Target, a HesB-like protein from Desulfobacteraceae: MITVSKSAQEQVSAYFKNNQQDPQPIRIFVTSTCSGQSLSMALDKVTPEDSVFTHEGVDYIMETSLLEQAKPVEVEYTGTGFNITSKLELAGGCGSCGSSGSCCE

Starting binder, a nanobody (VHH): QVQLVESGGGLVQPGGSLRLSCAASGFTFEYYAMNWVRQPPGKGLEWVSDISSKGGRATYVDSVEGRFTIIRDNDKKMVYLQMTSLKTEDTAVYYCAKDNPFQPPHAFDHEGQGTQVTVSS

The two are predicted to dock like this:
């Protein structure tokens, strides 16, 4: 189950309005960075492997196999960015990067 | 995986023209606004231009307005920057960058190596 806070729905709607853009599906997915794994959002097309949850006319999608591991998934907007919480245990980051600001591999 | 590949740079004389290309893959290109940014020698990244996801709205930094035109082709997943009346201050590595609507504001999220534009007599 994917839930989306009112603040997050408002921010998503504002984005589409400000860019003169019809709502497109928003995919929630795991991404890996040097700070570790996290959940991220991107605009993407729905596929047969996705579960779809519609809030205020916007589709929030997630690969069904991933959703089964992650549910319940909650999307919030904090005023400075989106925060996505779930039951997934995500790998932590690589700690402090010890060179000129480049992230560790 | 997001990939952005810039090309079309080169050496031109002041007043010359170039057309930069950016080939995009690994994401749903037509859902995103796209940008050109540049990095002059010894300086940080500067935003140059953006274009809306459908191509209906384009904006430019003041210093290039009237000289540069951003264009996109959603069928071919390409972004272009048509540059005319080039000046020596336009010398830079040019990158295309995907808009990032769900993250805190970043300067820019570029993935490619860029393409060098050098304007000198």

All structures and binding outcomes described here were predicted computationally, not measured. Numbering is sequential along each chain rather than by an antibody scheme, and residues are the binder's unless assigned to the target.

At the starting site, Phe102 lay against target strand residues Ile26, Met41, Ala42, Leu43 and Phe82, while Asp99 and Pro101 met Tyr15 on a target helix. Thr28, Glu30, Tyr31 and Tyr32 gathered around target Leu43 to Lys45, and Lys54 paired with Asp22 in a target loop. Each design was built on and compared with the best so far, termed the baseline.

Design 1 carried p.Ser53Ala and p.Arg57Leu. Ser53 had grazed target Gln21, and Arg57 had no stable partner. Predicted recognition of the target improved, and this became the baseline. Ala53 still grazed target Gln21 and Leu57 lightly met target Gln20, contacts too faint to explain the gain.

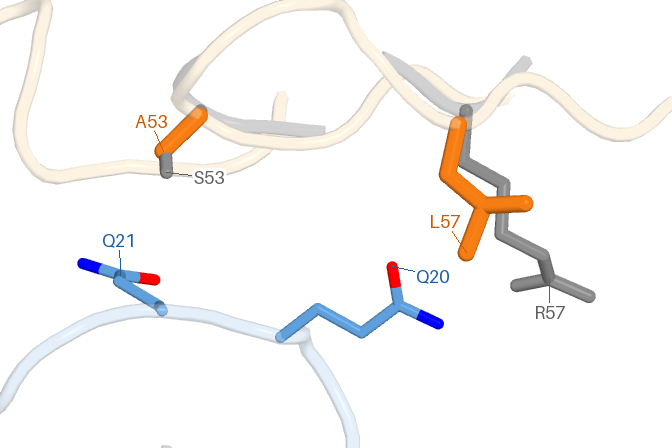
Edits p.Arg57Leu and p.Ser53Ala, with old side chains gray, new ones orange, and target Gln20 and Gln21 blue. Each close-up shows one of several predicted models, with close polar atoms joined by dashes; a bond that most other predictions lack is treated as absent in the text.

Design 2 introduced p.Ser52Asn and p.Gly56Thr. Ser52 had only brushed target Asn19, and Gly56 made no lasting contact. The binder was predicted to grip the target better, and both edits were kept. Asn52 hydrogen-bonded to the backbone of target Asn19, and Thr56 to target Gln20, suggesting that these polar side chains reached partners their smaller predecessors could not.

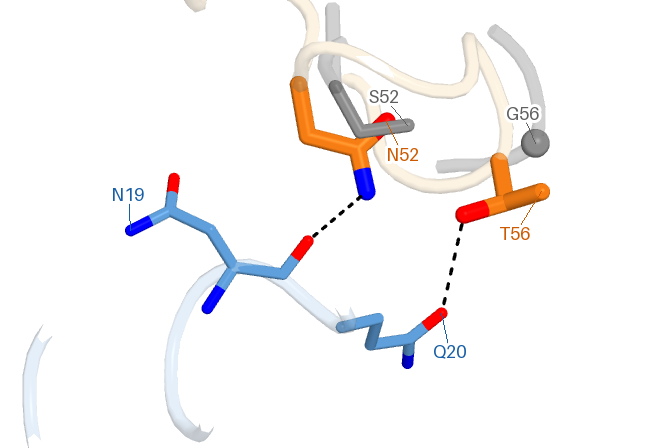
Edits p.Ser52Asn and p.Gly56Thr beside target Asn19 and Gln20.

Design 3 combined p.Tyr31Asp and p.Leu57Asn. Tyr31 had rested against target Gln24, Pro25, Leu43, Asp44 and Lys45, hydrogen-bonding to Gln24 and, through its own backbone, to target Gln21. Leu57 had lain against target Gln20. Predicted affinity was severely compromised, and the edits were dropped. No reliable binding arrangement emerged, perhaps because aspartate removed a broad ring and put negative charge near target Asp44.

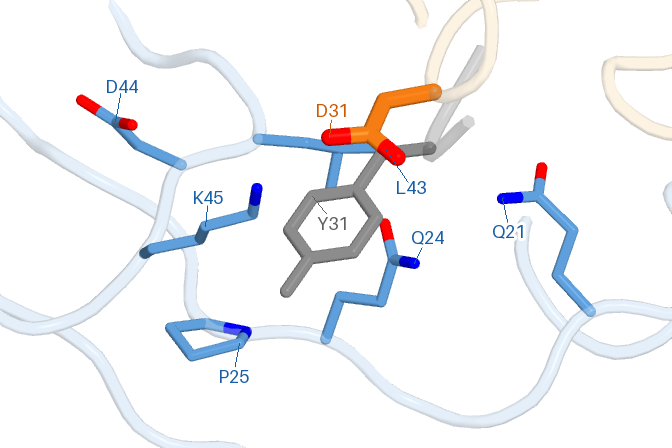
Edit p.Tyr31Asp among target Gln21, Gln24, Pro25 and Leu43 to Lys45.

Design 4 restored starting residues through p.Ala53Ser, p.Thr56Gly and p.Leu57Arg. Ala53 had skimmed target Gln21, while Thr56 and Leu57 engaged target Gln20. Modelled binding moved downward, and the baseline stood. Ser53 met target Gln21, and Arg57 touched target Gln20 and bonded to the backbone of target Asn18, but these contacts apparently did not offset the lost Thr56 hydrogen bond.

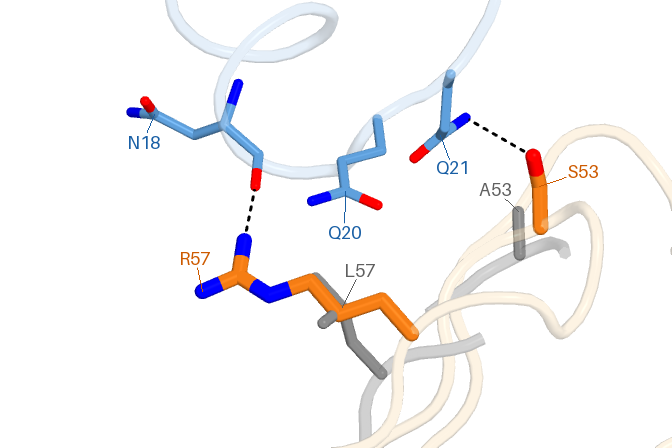
Edits p.Leu57Arg and p.Ala53Ser with target Asn18, Gln20 and Gln21.

Design 5 carried p.Thr28Pro, p.Lys54Arg and p.Ala58Thr. Thr28 had hydrogen-bonded to target Asp44 and touched target Lys45, Lys54 by now only grazed target Gln20 and Asp22, and Ala58 had no partner. The binder was predicted to bind more tightly and became the baseline. Arg54 formed a salt bridge with target Asp22 and a hydrogen bond to the backbone of target Gln20. Pro28 retained only the contact with target Lys45, Thr58 made none, and Tyr31 lost its bond to target Gln24. Arginine's broad guanidinium group may have outweighed these losses, although that edit was not tested alone.

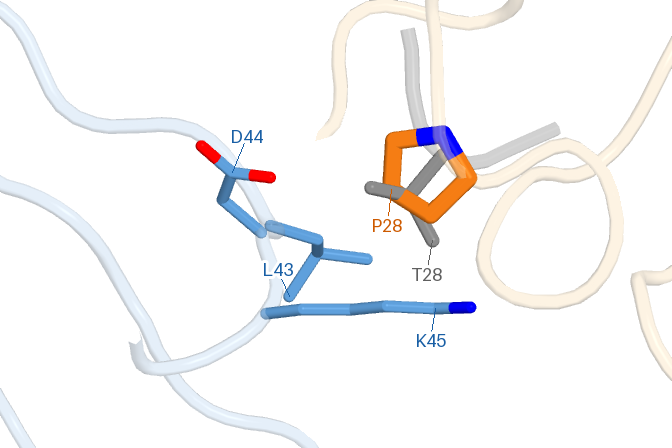
Edit p.Thr28Pro near target Leu43, Asp44 and Lys45.

Design 6 made the edits p.Asn52His, p.Arg54Lys and p.Pro104Asp. Asn52 had bonded to target Asn19 and Arg54 to target Gln20 and Asp22, while Pro104 had no regular contact. Predicted recognition was far poorer, and the edits were discarded. His52 merely leaned on target Asn19, Lys54 lost both of arginine's polar links, and Leu57 disengaged. Similar polarity or charge was apparently insufficient without matching geometry.

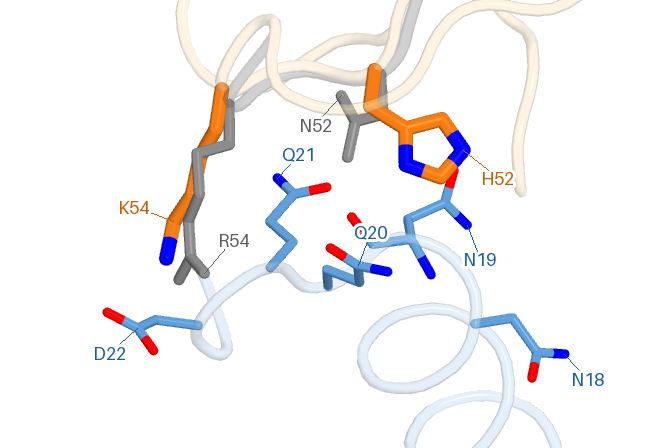
Edits p.Asn52His and p.Arg54Lys along target Asn18 to Asp22.

Design 7 applied p.His106Gly and p.Phe108Tyr to residues lacking stable target contacts. The modelled grip was about the same, so the baseline stayed. Neither new residue engaged the target, which probably explains the tolerance, and a new hydrogen bond from Asn100 to the backbone of target Met41 brought no evident benefit.

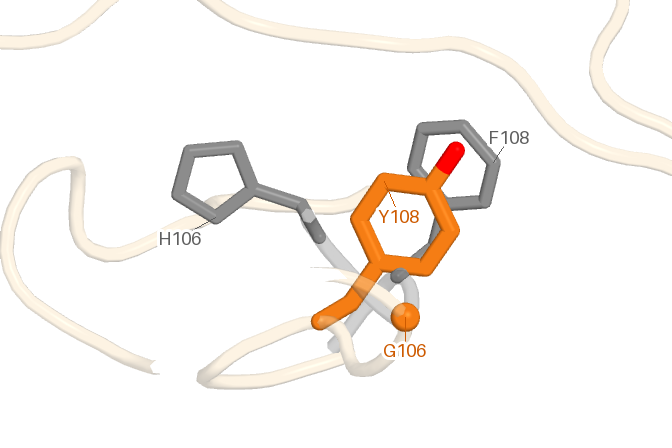
Edits p.His106Gly and p.Phe108Tyr, with no target residue near enough to draw.

Design 8 paired p.Tyr31Leu with p.Leu57Pro. Tyr31 had covered the target patch around Pro25 and Leu43, and Leu57 had touched target Asn19 and Gln20. Computed affinity fell sharply, and neither edit was kept. Leu31 missed target Pro25 and Lys45, Pro57 met only target Gln20, and Pro28's contact and Thr56's hydrogen bond disappeared, despite gains at Asn52 and Asp99. Leucine probably covered too little surface, and proline may have distorted its loop.

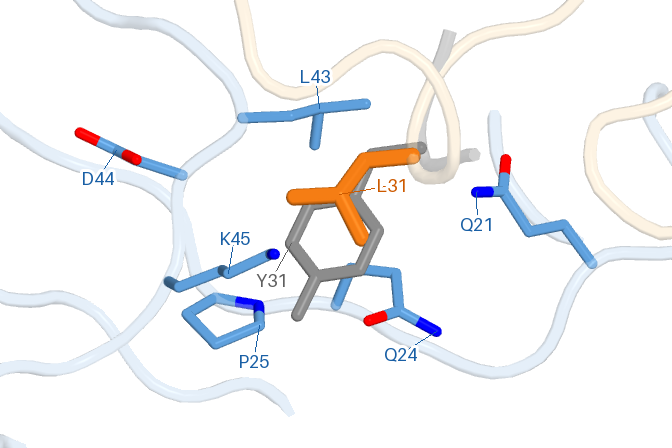
Edit p.Tyr31Leu facing target Gln21, Gln24, Pro25 and Leu43 to Lys45.

Design 9 introduced p.Asn100Leu, p.His106Gly and p.Ala107Ser at positions without persistent target contacts. Modelled binding moved neither appreciably up nor down, and the baseline was retained. The new residues likewise found no partner, consistent with a minor role in recognition. Tyr31 regained its bond to target Gln24, and Phe102 exchanged target Ala42 for target Tyr15.

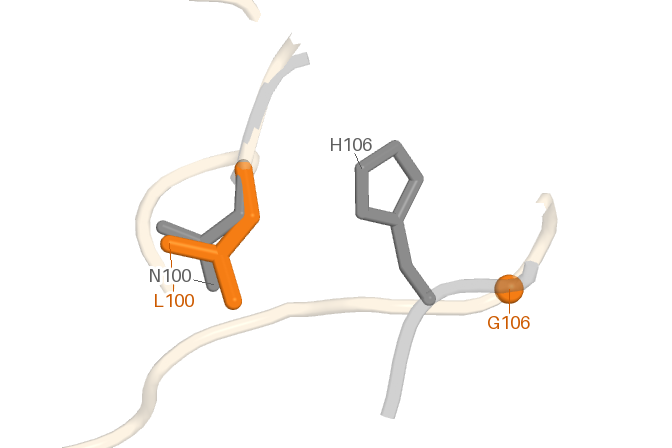
Edits p.Asn100Leu and p.His106Gly, with no target residue in drawing range.

Design 10 carried p.Pro28Phe and p.Asn52Thr. Pro28 had touched target Lys45, and Asn52 had bonded to the backbone of target Asn19. The binder was expected to bind far less tightly and was set aside. Phe28 added contact with target Asp44, but Thr52 only rested against target Asn19, and Arg54 lost its bond to target Gln20. The extra aromatic surface seemingly could not replace those hydrogen bonds.

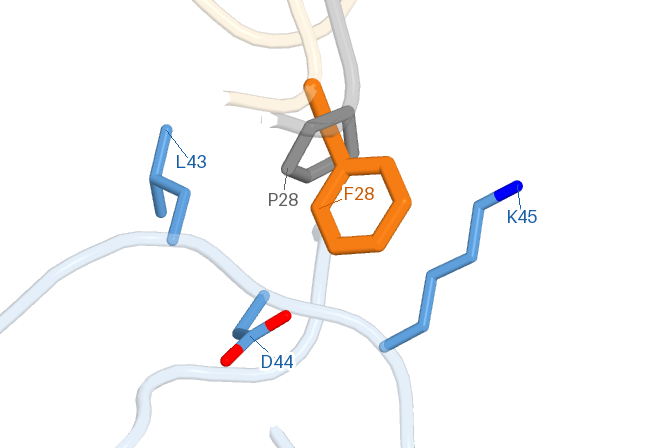
Edit p.Pro28Phe near target Leu43, Asp44 and Lys45.

In design 11, p.Asn52Tyr and p.Thr56Tyr replaced hydrogen-bond partners of target Asn19 and Gln20. Computed recognition was much poorer than in the baseline, which remained. Tyr52 touched target Asn19 without bonding, Tyr56 found no stable contact, and Arg54 and Leu57 lost part of their hold. The rings were probably too bulky to position their hydroxyls where the shorter side chains had bonded.

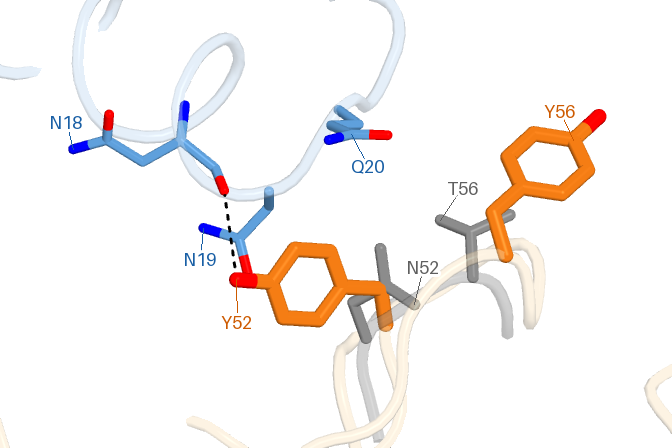
Edits p.Asn52Tyr and p.Thr56Tyr beside target Asn18, Asn19 and Gln20.

Design 12 combined p.Tyr31Gln and p.Asn52Leu, changing the ring beside target Pro25 and Leu43 and the amide bonded to target Asn19. The predicted grip was far worse, and the edits were dropped. Gln31 kept only the backbone bond to target Gln21, Leu52 lay against target Asn19 and Gln20, and Pro28 and Leu57 lost their contacts. Leucine approximates asparagine's shape without its hydrogen bonding, which may have compounded the loss of the ring.

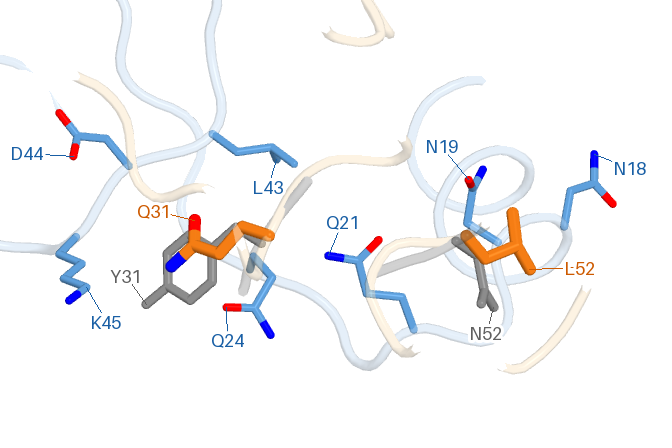
Edits p.Tyr31Gln and p.Asn52Leu with target residues including Asn19, Gln21 and Leu43.

Design 13 altered the same contacts through p.Tyr31Leu and p.Asn52Arg. Predicted affinity was heavily compromised, leaving the baseline unchanged. Leu31 again missed target Pro25 and Lys45. Arg52 hydrogen-bonded to target Asn19, though not to its backbone, while Arg54 lost its bond to target Gln20 and Leu57 left target Asn19. The long side chain may have disturbed its neighbours.

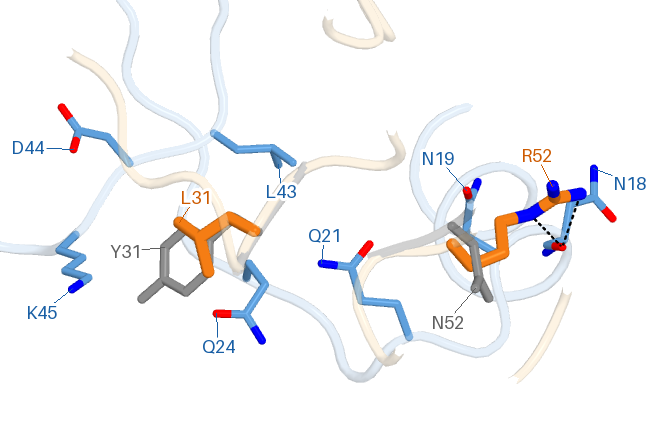
Edits p.Tyr31Leu and p.Asn52Arg with target residues including Asn19, Gln24 and Leu43.

Design 14 comprised p.Pro101Ser, p.His106Gly and p.Asp109Glu. Of the old residues, only Pro101 had steadily touched the target, at Tyr15 and Leu43. Modelled binding moved steeply downward, and the edits were discarded. The binder shifted, Ser101 reached only target Tyr15, and Phe102 lost target Ala42. Because p.His106Gly had been tolerated earlier, losing the rigid, nonpolar proline was a likelier cause, though p.Asp109Glu could not be excluded.

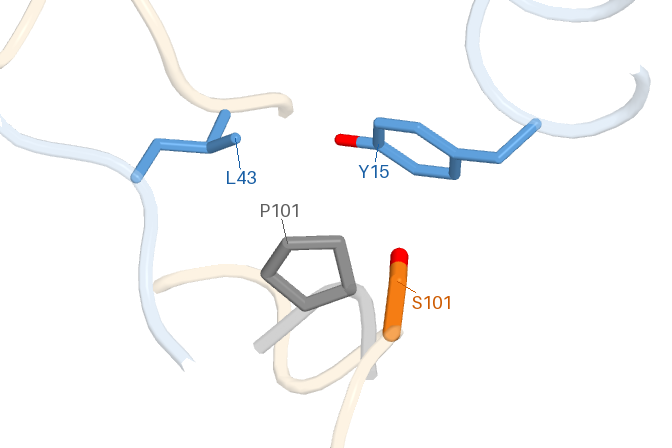
Edit p.Pro101Ser beside target Tyr15 and Leu43.

Design 15 carried p.Glu30Trp, p.Tyr31Gln and p.Tyr32Leu. Glu30 had formed a salt bridge with target Lys45, Tyr31 had covered the adjoining patch, and Tyr32 had lain against target Leu43 and bonded to its backbone. The binder was predicted to bind much less tightly and was not retained. It could not be placed with confidence, plausibly because charge pairing and aromatic packing were disrupted together.

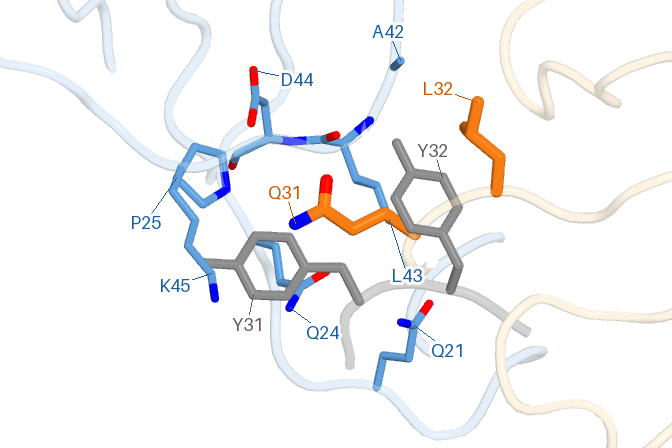
Edits p.Tyr31Gln and p.Tyr32Leu with target residues including Pro25, Leu43 and Lys45.

In design 16, p.Glu30Trp and p.Tyr32Trp replaced those partners of target Lys45 and Leu43 while leaving Tyr31. Predicted recognition was far poorer, and the baseline held. No dependable complex was obtained, suggesting that Tyr31 could not compensate for the missing charge, the added bulk, or both.

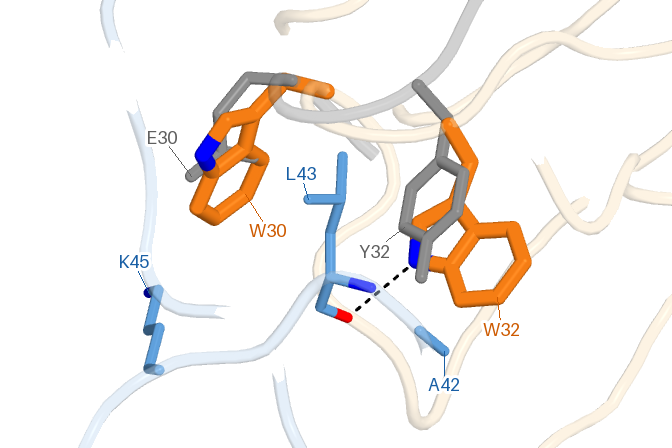
Edits p.Tyr32Trp and p.Glu30Trp near target Ala42, Leu43 and Lys45.

Design 17 paired p.Tyr31His with p.Phe102Met. Both old rings had touched target Leu43, with Phe102 also covering target Ile26, Met41, Ala42 and Phe82. The computed grip was much worse, and neither edit was kept. The binder's position was too uncertain to assign contacts. A smaller ring and a flexible methionine may have filled these surfaces poorly.

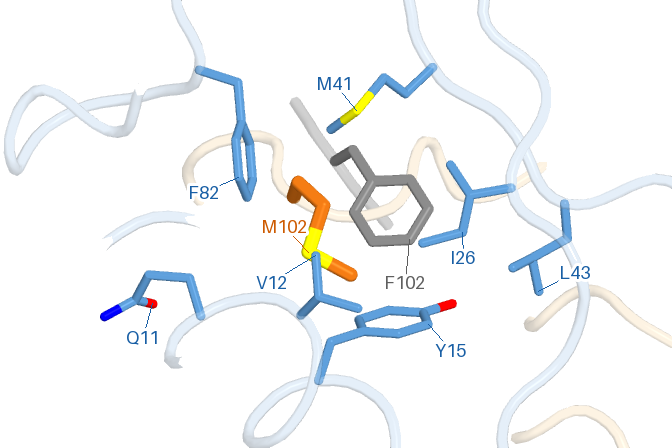
Edit p.Phe102Met among target residues including Ile26, Met41, Leu43 and Phe82.

Design 18 introduced p.Glu30Trp, p.Tyr31Thr and p.Arg54Lys. Glu30 and Arg54 had paired with target Lys45 and Asp22, and Tyr31 had covered its broad patch. Expected affinity was greatly compromised, and the baseline stood. Trp30 found no partner, Thr31 kept only its backbone bond and contact with target Leu43, and Lys54 merely brushed target Gln20 and Asp22. Pro28 and Pro101 also lost packing. The missing salt bridges and reduced coverage probably both contributed.

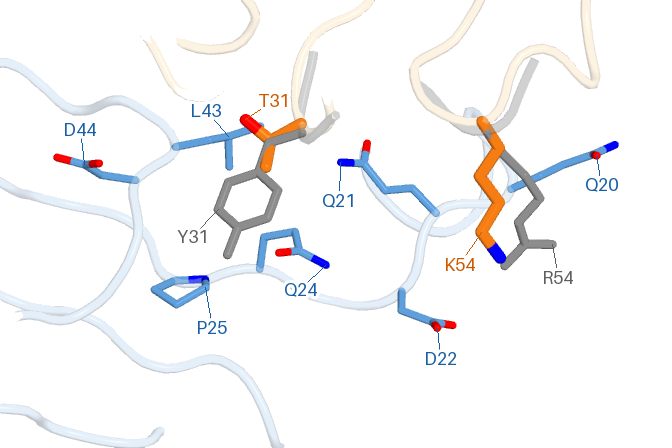
Edits p.Tyr31Thr and p.Arg54Lys with target residues including Gln20, Asp22 and Leu43.

The best overall was design 5, which accumulated p.Thr28Pro, p.Ser52Asn, p.Ser53Ala, p.Lys54Arg, p.Gly56Thr, p.Arg57Leu and p.Ala58Thr. Its predicted binding was far better than that of the starting binder, with moderate confidence in the modelled interface.

Final binder: QVQLVESGGGLVQPGGSLRLSCAASGFPFEYYAMNWVRQPPGKGLEWVSDINARGTLTTYVDSVEGRFTIIRDNDKKMVYLQMTSLKTEDTAVYYCAKDNPFQPPHAFDHEGQGTQVTVSS

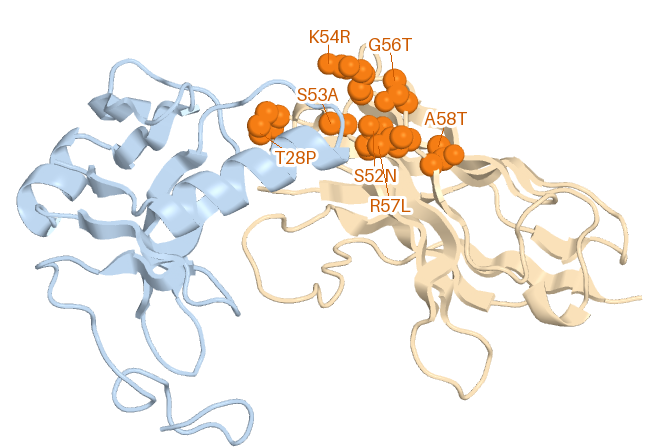
The final complex, with the target pale blue, the binder pale orange, and side chains differing from the start as orange spheres.

The predictions favored rings against the target's nonpolar surface: Phe102 on the strand residues, Pro101 against target Tyr15 and Leu43, and Tyr31 and Tyr32 around target Leu43. Along target Asn19 to Asp22, they favored well-fitted polar groups, namely the Asn52 amide, Arg54 guanidinium and Thr56 hydroxyl, with Leu57 packed alongside. Acidic Glu30 complemented target Lys45.

Because edits always came in groups, individual contributions remained inferences. The predictions argued against smaller residues at 31, other side chains in place of Asn52, lysine at 54, tryptophan at 30, and replacement of Tyr32, Thr56, Pro101 or Phe102. The edits tried at 100 and 106 to 108 appeared tolerable but offered no predicted gain.